The starting design is a nanobody set against a HicB-like antitoxin domain-containing protein from Chlamydomonas. All structures and binding changes here come from computation on predicted interfaces, not from measurement. Residues are numbered sequentially along each chain, without an antibody numbering scheme.

Target: MKVSFVGVHFVFGPEWNEIWVPDVGGACVMASSIDEAMADITSQLEACLEDYTDTGRDIPPASDEAKAMVKAADMLKDFQVEMPGAYPQPTAQHVVVVTCELMDGRDSANVPSSYVPSGPDKGKHQPIYAK

Starting nanobody: QVQLVESGGGLVQAGGSLRLSCGASGTVDSIFFTGWYRQASGKQRELVASINSLGYTNYADSVKGRFTISRDNAKNTVYLQMNSLKPEDTAVYYCKALIFSGGVIEAYWGQGTQVTVSS

Modelled complex:
């Protein structure tokens, strides 16, 4: 089945494009062009979601564009604090829609991932931008 | 489980050189960003140099022209070449990296390596 998530495309400099899918931890990529970033994030999102289905977890609900943009902005601020000098202020940021093919869900896992750490939307060891 | 290991620190005379290494062990699919930070006694930790997977580098003004960050993707290792060392470069040097592994991206700190520059 097809599933879609809002991604946020940040431009941090010449040939420095990142796309983050804030609802799915680990779904983020860095590429020299937007076309490459779009192809890469599609594959990475698919891989992240397959880990959910392979472990019997429900895939995360998709945020709308406004919520995704706020989540991504918060993730960037957390990154800039945690990793000083890693990210300049972006020169542009855009909403994109990332769509991938996913095998139909099987059972929902009742065992939540022992997923790591911090992020505003989970209670686990969420990195600044991971699930 | 990913672990960062720094090496190459030590005692060196002013004007000398050292090369620090930051190697990632464990399951690593990719490294988005690596930064070298330093903390002198009683000071806050500060960025020294950074490099991302696209090759963008950043340097603190105090080290520009003397320090060079580089990476060896085949070894998952980042190096900090430190030339023309000064006593004010004395600090514990830490690497920190954003690492994609096991479907997640996380930031990891190394344990630090001491650099001491004698006059």
């Amino acid at each position: 089945m097809k599933v879609s998530f809002v991604g946020v495309h940040f431009v941090f400099g010449p040939e420095w494009n990142e796309i983050w899918v804030p609802d799915v931890g680990g779904a983020c990529v860095m590429a020299s062009s937007i076309d490459e970033a779009m192809a890469d994030i599609t594959s990475q999102l698919e891989a992240c979601l397959e880990d959910y289905t392979d472990t019997g977890r429900d895939i995360p609900p998709a945020s709308d564009e406004a919520k995704a943009m706020v989540k991504a902005a918060d993730m960037l601020k957390d990154f800039q604090v945690e990793m000083p000098g890693a990210y300049p202020q972006p020169t542009a940021q855009h909403v994109v829609v990332v769509t991938c093919e996913l095998m139909d869900g099987r059972d929902s896992a009742n065992v939540p991932s022992s997923y790591v750490p911090s992020g505003p939307d989970k209670g686990k060891h969420q990195p600044i931008y991971a699930k | 489980q990913v672990q960062l290991v720094e090496s190459g620190g030590g005692l060196v005379q002013a004007g000398g050189s050292l090369r620090l290494s930051c190697g990632a062990s464990g399951t690593v699919d990719s490294i988005f960003f690596t930064g070298w930070y330093r903390q002198a006694s009683g000071k806050q930790r500060e960025l020294v140099a950074s490099i991302n997977s696209l090759g963008y580098t950043n340097y603190a003004d105090s080290v520009k022209g003397r320090f060079t960050i580089s990476r060896d993707n085949a070894k998952n290792t980042v190096y900090l070449q430190m030339n023309s060392l000064k006593p004010e470069d004395t600090a514990v040097y830490y690497c920190k990296a954003l690492i994609f592994s096991g479907g997640v991206i996380e930031a990891y700190w190394g344990q630090g390596t001491q650099v001491t520059v004698s006059s």

The nanobody's F32 in CDR1 lies across the target strand C28–M30. In CDR2, N52 touches target M30, L54 covers W16, M30 and A31, and Y56 rests on W16 while hydrogen bonding to the P14 backbone. The binder's F33 and framework residues Y37 and L47 meet the target's M83–A86 loop. From CDR3, K96 forms a salt bridge with target E82, L98 contacts F79, M83 and Y129, F100 reaches G26 and Q44, and I105 touches C28 and Y129.

Each mutant is built from and compared with the reference, the best design so far. Mutations always refer to the binder.

The first mutant combines F33Y in CDR1 with I105L in CDR3, and per the model it probably boosts affinity. Y33 keeps the old ring's contacts with target M83 and A86 but leaves G85, while L105 stays on target C28 and leaves Y129. These conservative mutations add no contact that explains the gain, and neither can be credited alone. Both pass into the reference.

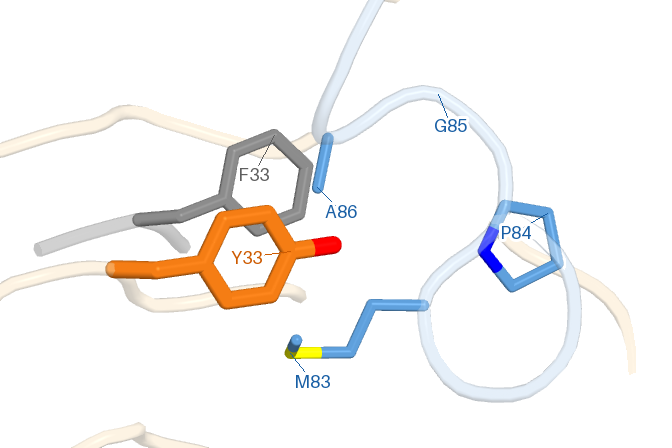
F33Y beside target M83–A86, with the old side chain gray, the new one orange and target residues blue, as in all close-ups. Here and below, any dashes link polar atoms that lie close in one sampled model; only those that persist from model to model count as bonds in the text.

Next comes Y56A in CDR2, which is predicted to weaken binding greatly. Tyrosine offers a ring to target W16 and a hydrogen bond to the P14 backbone. Alanine's methyl group can replace neither, and the model no longer places the binder with confidence. This single mutation suggests that Y56 is an anchor, and the reference keeps it.

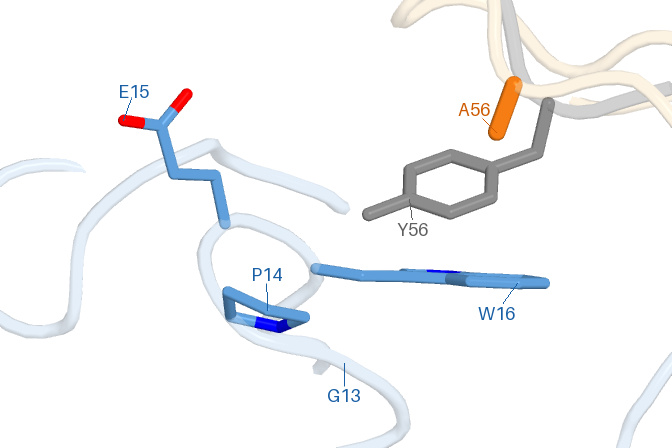
Y56A with target G13, P14, E15 and W16.

Given F100R and Y108R, both in CDR3, the model expects much diminished binding. In the reference, F100 lies against target Q44 and C48, while Y108 has no consistent partner. The mutant trades aromatic rings for positive charges and yields no reliable complex, so the loss cannot be traced to either position. It is set aside.

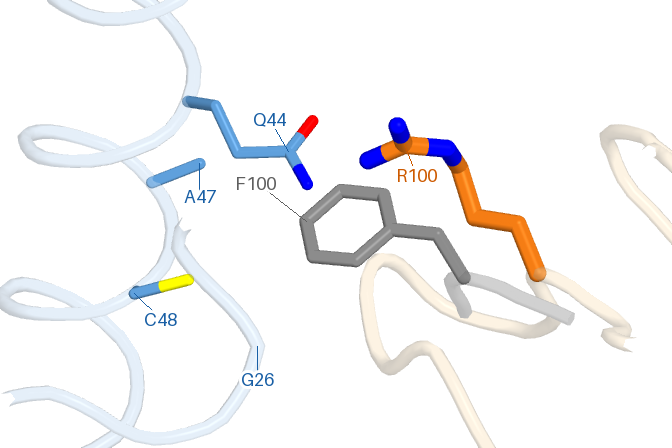
F100R, laid onto the earlier design's pose, near target G26, Q44, A47 and C48.

L54N in CDR2 together with G102K in CDR3 probably lowers affinity sharply, according to the model. L54 covers target W16, M30 and A31, whereas G102 only grazes target D51. The mutant's placement is uncertain. A polar amide may suit that nonpolar patch poorly, though replacing a flexible glycine could also disturb CDR3. Neither mutation is kept.

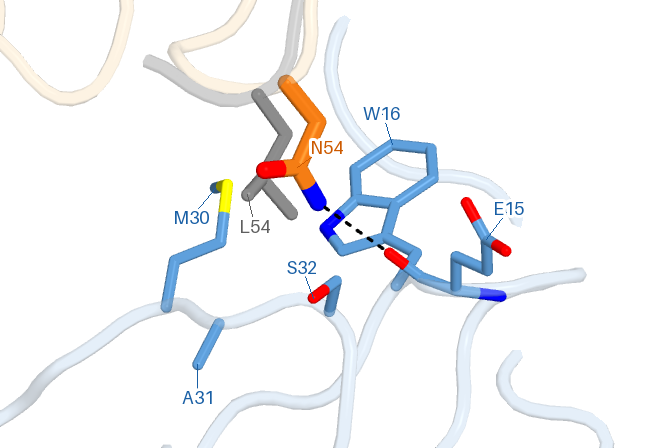
L54N with target E15, W16 and M30–S32.

The prediction for G103D in CDR3 is that binding stays about the same. Glycine only brushes target G25 and C48. Aspartate contacts target C48, D51 and Y52, forms a salt bridge with R57, and bonds backbone to backbone with G26. However, it sits near the like charge of D51, and the binder shifts, losing the packing of its Y37 on target P84 and its L105 on target C28. Gains and costs appear to cancel, so the reference stands.

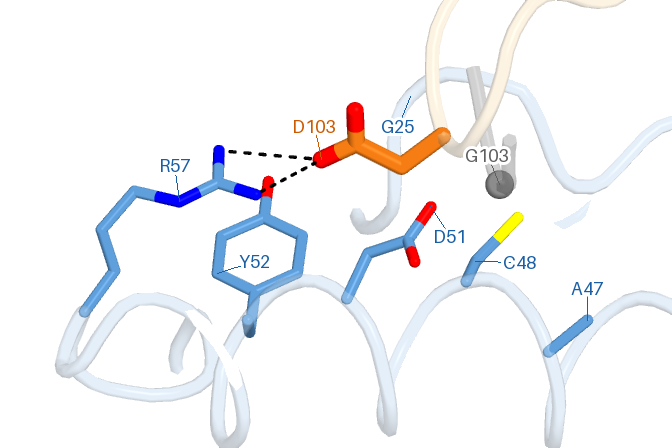
G103D among target G25, C48, D51, Y52 and R57.

With F32I in CDR1 and N58R in CDR2, expected binding is far weaker. F32 spreads over the target's C28–M30 strand, and N58 hydrogen bonds to the backbone of target G85. No dependable pose emerges for the mutant. Isoleucine lacks the flat ring and arginine may be too long for asparagine's role, so either could be responsible. The reference is unchanged.

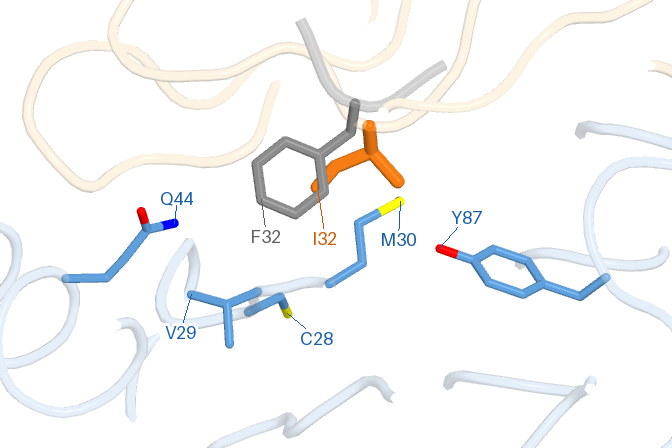
F32I, laid onto the earlier design's pose, beside target C28–M30, Q44 and Y87.

Per the model, Y56L in CDR2 paired with L105F in CDR3 probably cuts affinity heavily. Leucine is hydrophobic enough for target W16 but has no hydroxyl for the P14 backbone, and phenylalanine adds bulk where L105 meets target C28. The complex is unresolved and the mutant is dropped. Losing Y56 could suffice, as Y56A suggests, which leaves L105F unjudged.

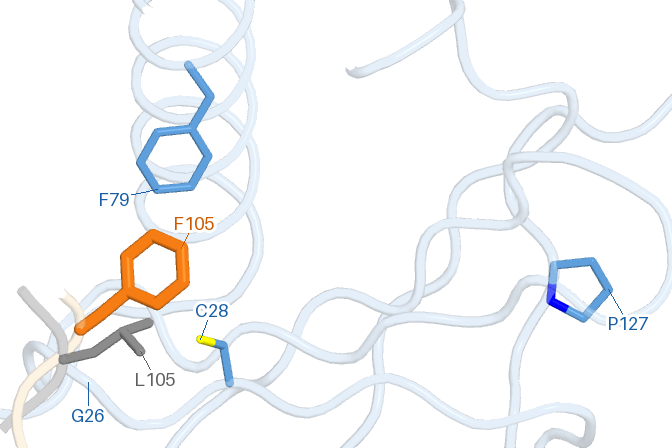
L105F near target G26, C28, F79 and P127.

The CDR1 pair F32I and Y33A is predicted to weaken binding. It removes the rings that meet target C28–M30 and target M83 and A86, and no trustworthy pose remains. The decline is milder than for F32I with N58R, a difference the contacts do not explain. Both results fit a preference for a ring at binder position 32 without isolating it. The reference stays.

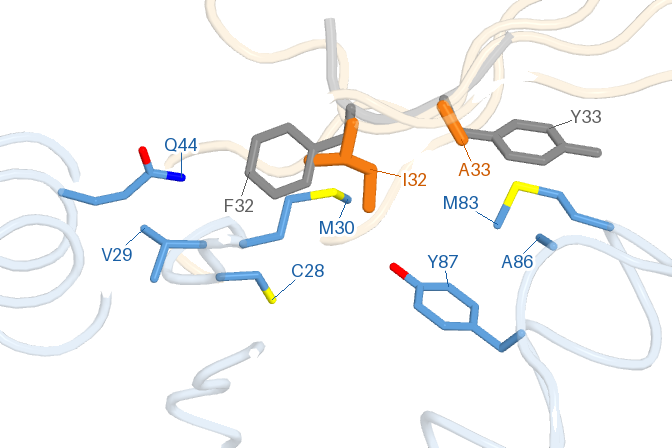
F32I and Y33A, laid onto the earlier design's pose, with target C28–M30, M83 and A86.

Given F32Y in CDR1 and F100R in CDR3, the model expects improved binding. Y32 still lies on target V29 and M30 and now hydrogen bonds to the C28 backbone. R100 gives up phenylalanine's packing on target Q44 and C48 for hydrogen bonds to the G26 and C28 backbone, while binder L105 leaves C28. Exposed backbone beside a strand can accept such donors, which plausibly explains the gain, though the credit is shared. Both mutations join the reference. The earlier loss with F100R may therefore reflect Y108R, or the absence of Y32.

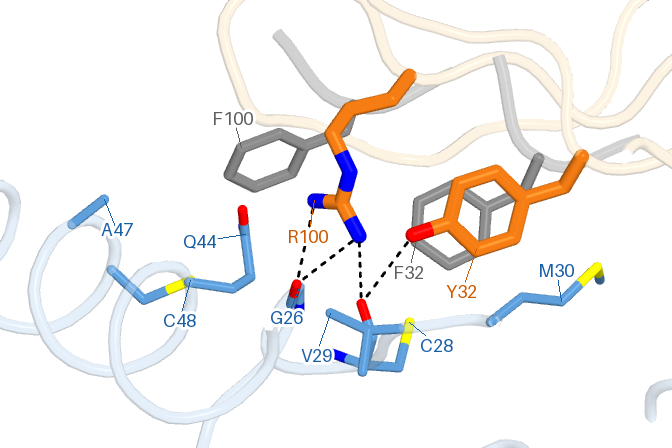
F32Y and F100R with target G26, C28–M30 and Q44.

L54E in CDR2 probably lowers modelled affinity by a wide margin. Leucine here covers target W16, M30, A31 and S32, and with glutamate the model finds no convincing arrangement. Burying a carboxylate on a mostly nonpolar surface is costly, and nearby target E15 may repel it. L54 is retained.

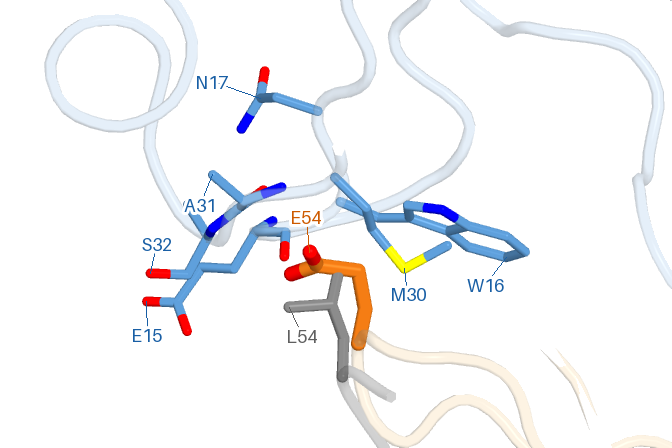
L54E, laid onto the earlier design's pose, near target E15, W16 and M30–S32.

For N52I with Y56N, both in CDR2, the prediction is much weaker binding. N52 touches target M30, and Y56 spans target G13, P14 and W16 while bonding to the P14 backbone. The mutant cannot be positioned reliably and is discarded. Asparagine can donate a hydrogen bond but lacks tyrosine's reach and ring, which fits the other losses at position 56. The separate effect of N52I is unknown.

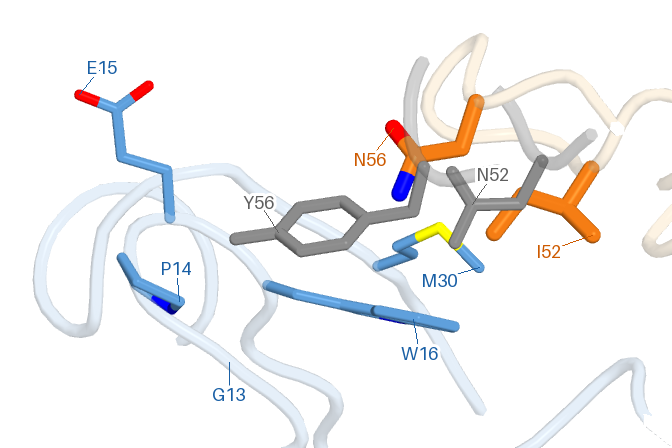
Y56N and N52I with target G13–W16 and M30.

With Y33R in CDR1 and L54I in CDR2, the model expects binding to fall steeply. Y33 had rested on target M83 and A86, and L54 on the patch around target W16 and M30; now the pose is in doubt. Arginine brings charge to a nonpolar site, while isoleucine remains hydrophobic but branches closer to the backbone. Either could spoil the fit, and neither is carried forward.

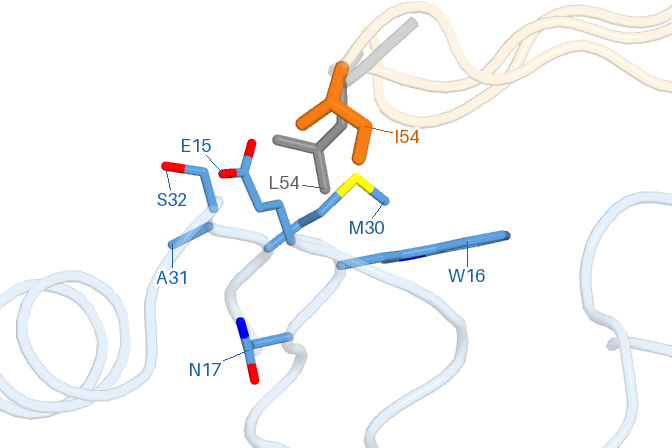
L54I, laid onto the earlier design's pose, beside target E15, W16 and M30–S32.

Per the model, A107F in CDR3 probably boosts affinity greatly. Alanine has no steady contact, but phenylalanine reaches target E82, M83 and I128. Elsewhere, binder Y37 gains a hydrogen bond to the target E82 backbone, and binder N58 settles against target G85. The ring seems to fill unused space along nonpolar side chains. This gain belongs to a single mutation, and the mutant becomes the reference.

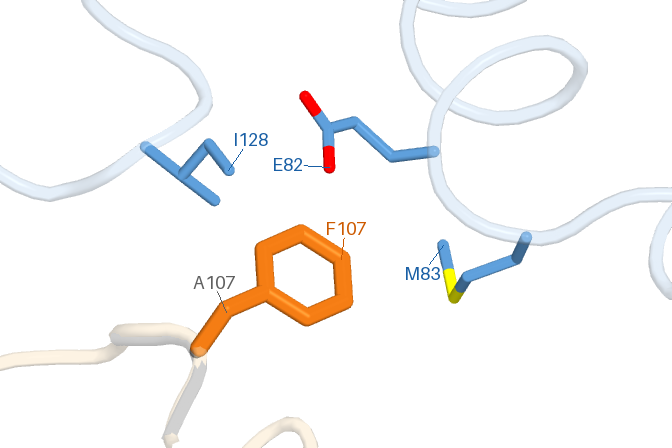
A107F, with the old binder laid onto the new pose, beside target E82, M83 and I128.

S53K in CDR2 combined with F107A in CDR3 is predicted to weaken binding. Lysine, like serine, only skims target M30. Alanine gives up target M83 and I128 and scarcely reaches E82. Binder Y37 moves its hydrogen bond from target E82 back to P84, and binder N58 leaves G85. Added contacts of binder Y32 with target V29 and binder L54 with target S32 evidently do not compensate. Removing the ring is the likely cause, and the reference holds.

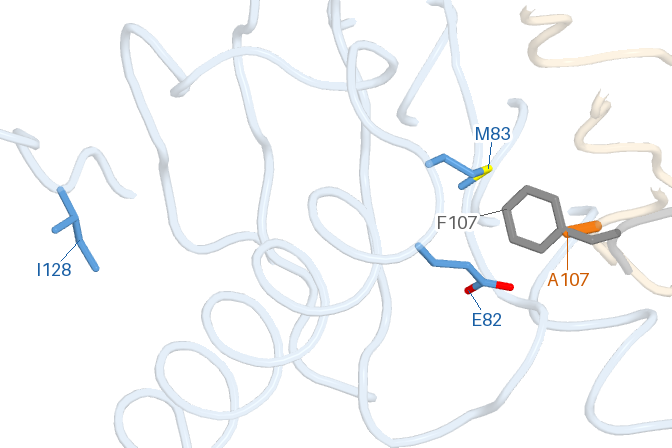
F107A with target E82, M83 and I128.

Given R100Y and F107R in CDR3, the model expects greatly diminished binding. Y100 still touches target Q44 but lacks arginine's hydrogen bonds to the G26 and C28 backbone. R107 forms a salt bridge with target E82 and contacts F79 and M83, yet abandons I128. The binder shifts: its K96 gains packing on target E82, but its Y56, N58 and L98 lose packing on target P14, G85 and M83, respectively. The new salt bridge apparently cannot repay these losses, and the mutant is not adopted.

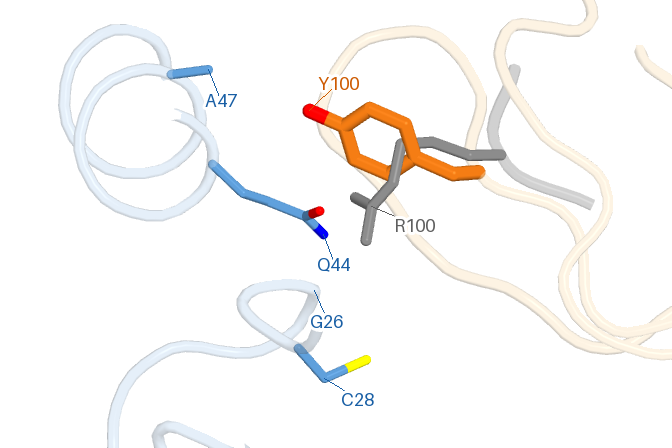
R100Y near target G26, C28, Q44 and A47.

The best design overall carries F32Y, F33Y, F100R, I105L and A107F. Its interface is modelled with confidence, and its predicted binding is far stronger than that of the starting design.

Final nanobody: QVQLVESGGGLVQAGGSLRLSCGASGTVDSIYYTGWYRQASGKQRELVASINSLGYTNYADSVKGRFTISRDNAKNTVYLQMNSLKPEDTAVYYCKALIRSGGVLEFYWGQGTQVTVSS

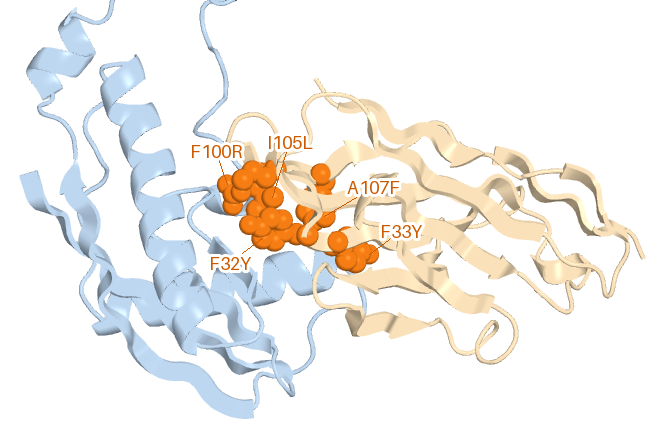
The whole final complex, with the target pale blue, the binder pale orange and side chains that differ from the start as orange spheres.

For this target, the predictions favor a binder that covers nonpolar patches and hydrogen bonds to the backbone around them. Single mutations give the firmest evidence: tyrosine at binder position 56 for target P14 and W16, leucine at 54 for W16, M30 and A31, and phenylalanine at 107 for E82, M83 and I128.

Paired mutations support tyrosines at binder positions 32 and 33, facing target M30 and M83 respectively, and arginine at 100 to reach the target's G26 and C28 backbone. Binder K96 and Y37 engage target E82 in the final model, although neither is tested by mutation.

The predictions argue against shrinking the aromatic side chains at binder positions 32, 33, 56 and 107, or putting polar or charged groups on the target's W16 and M30 patch. They also give no reason to pursue a new salt bridge when it shifts the binder away from contacts it already makes.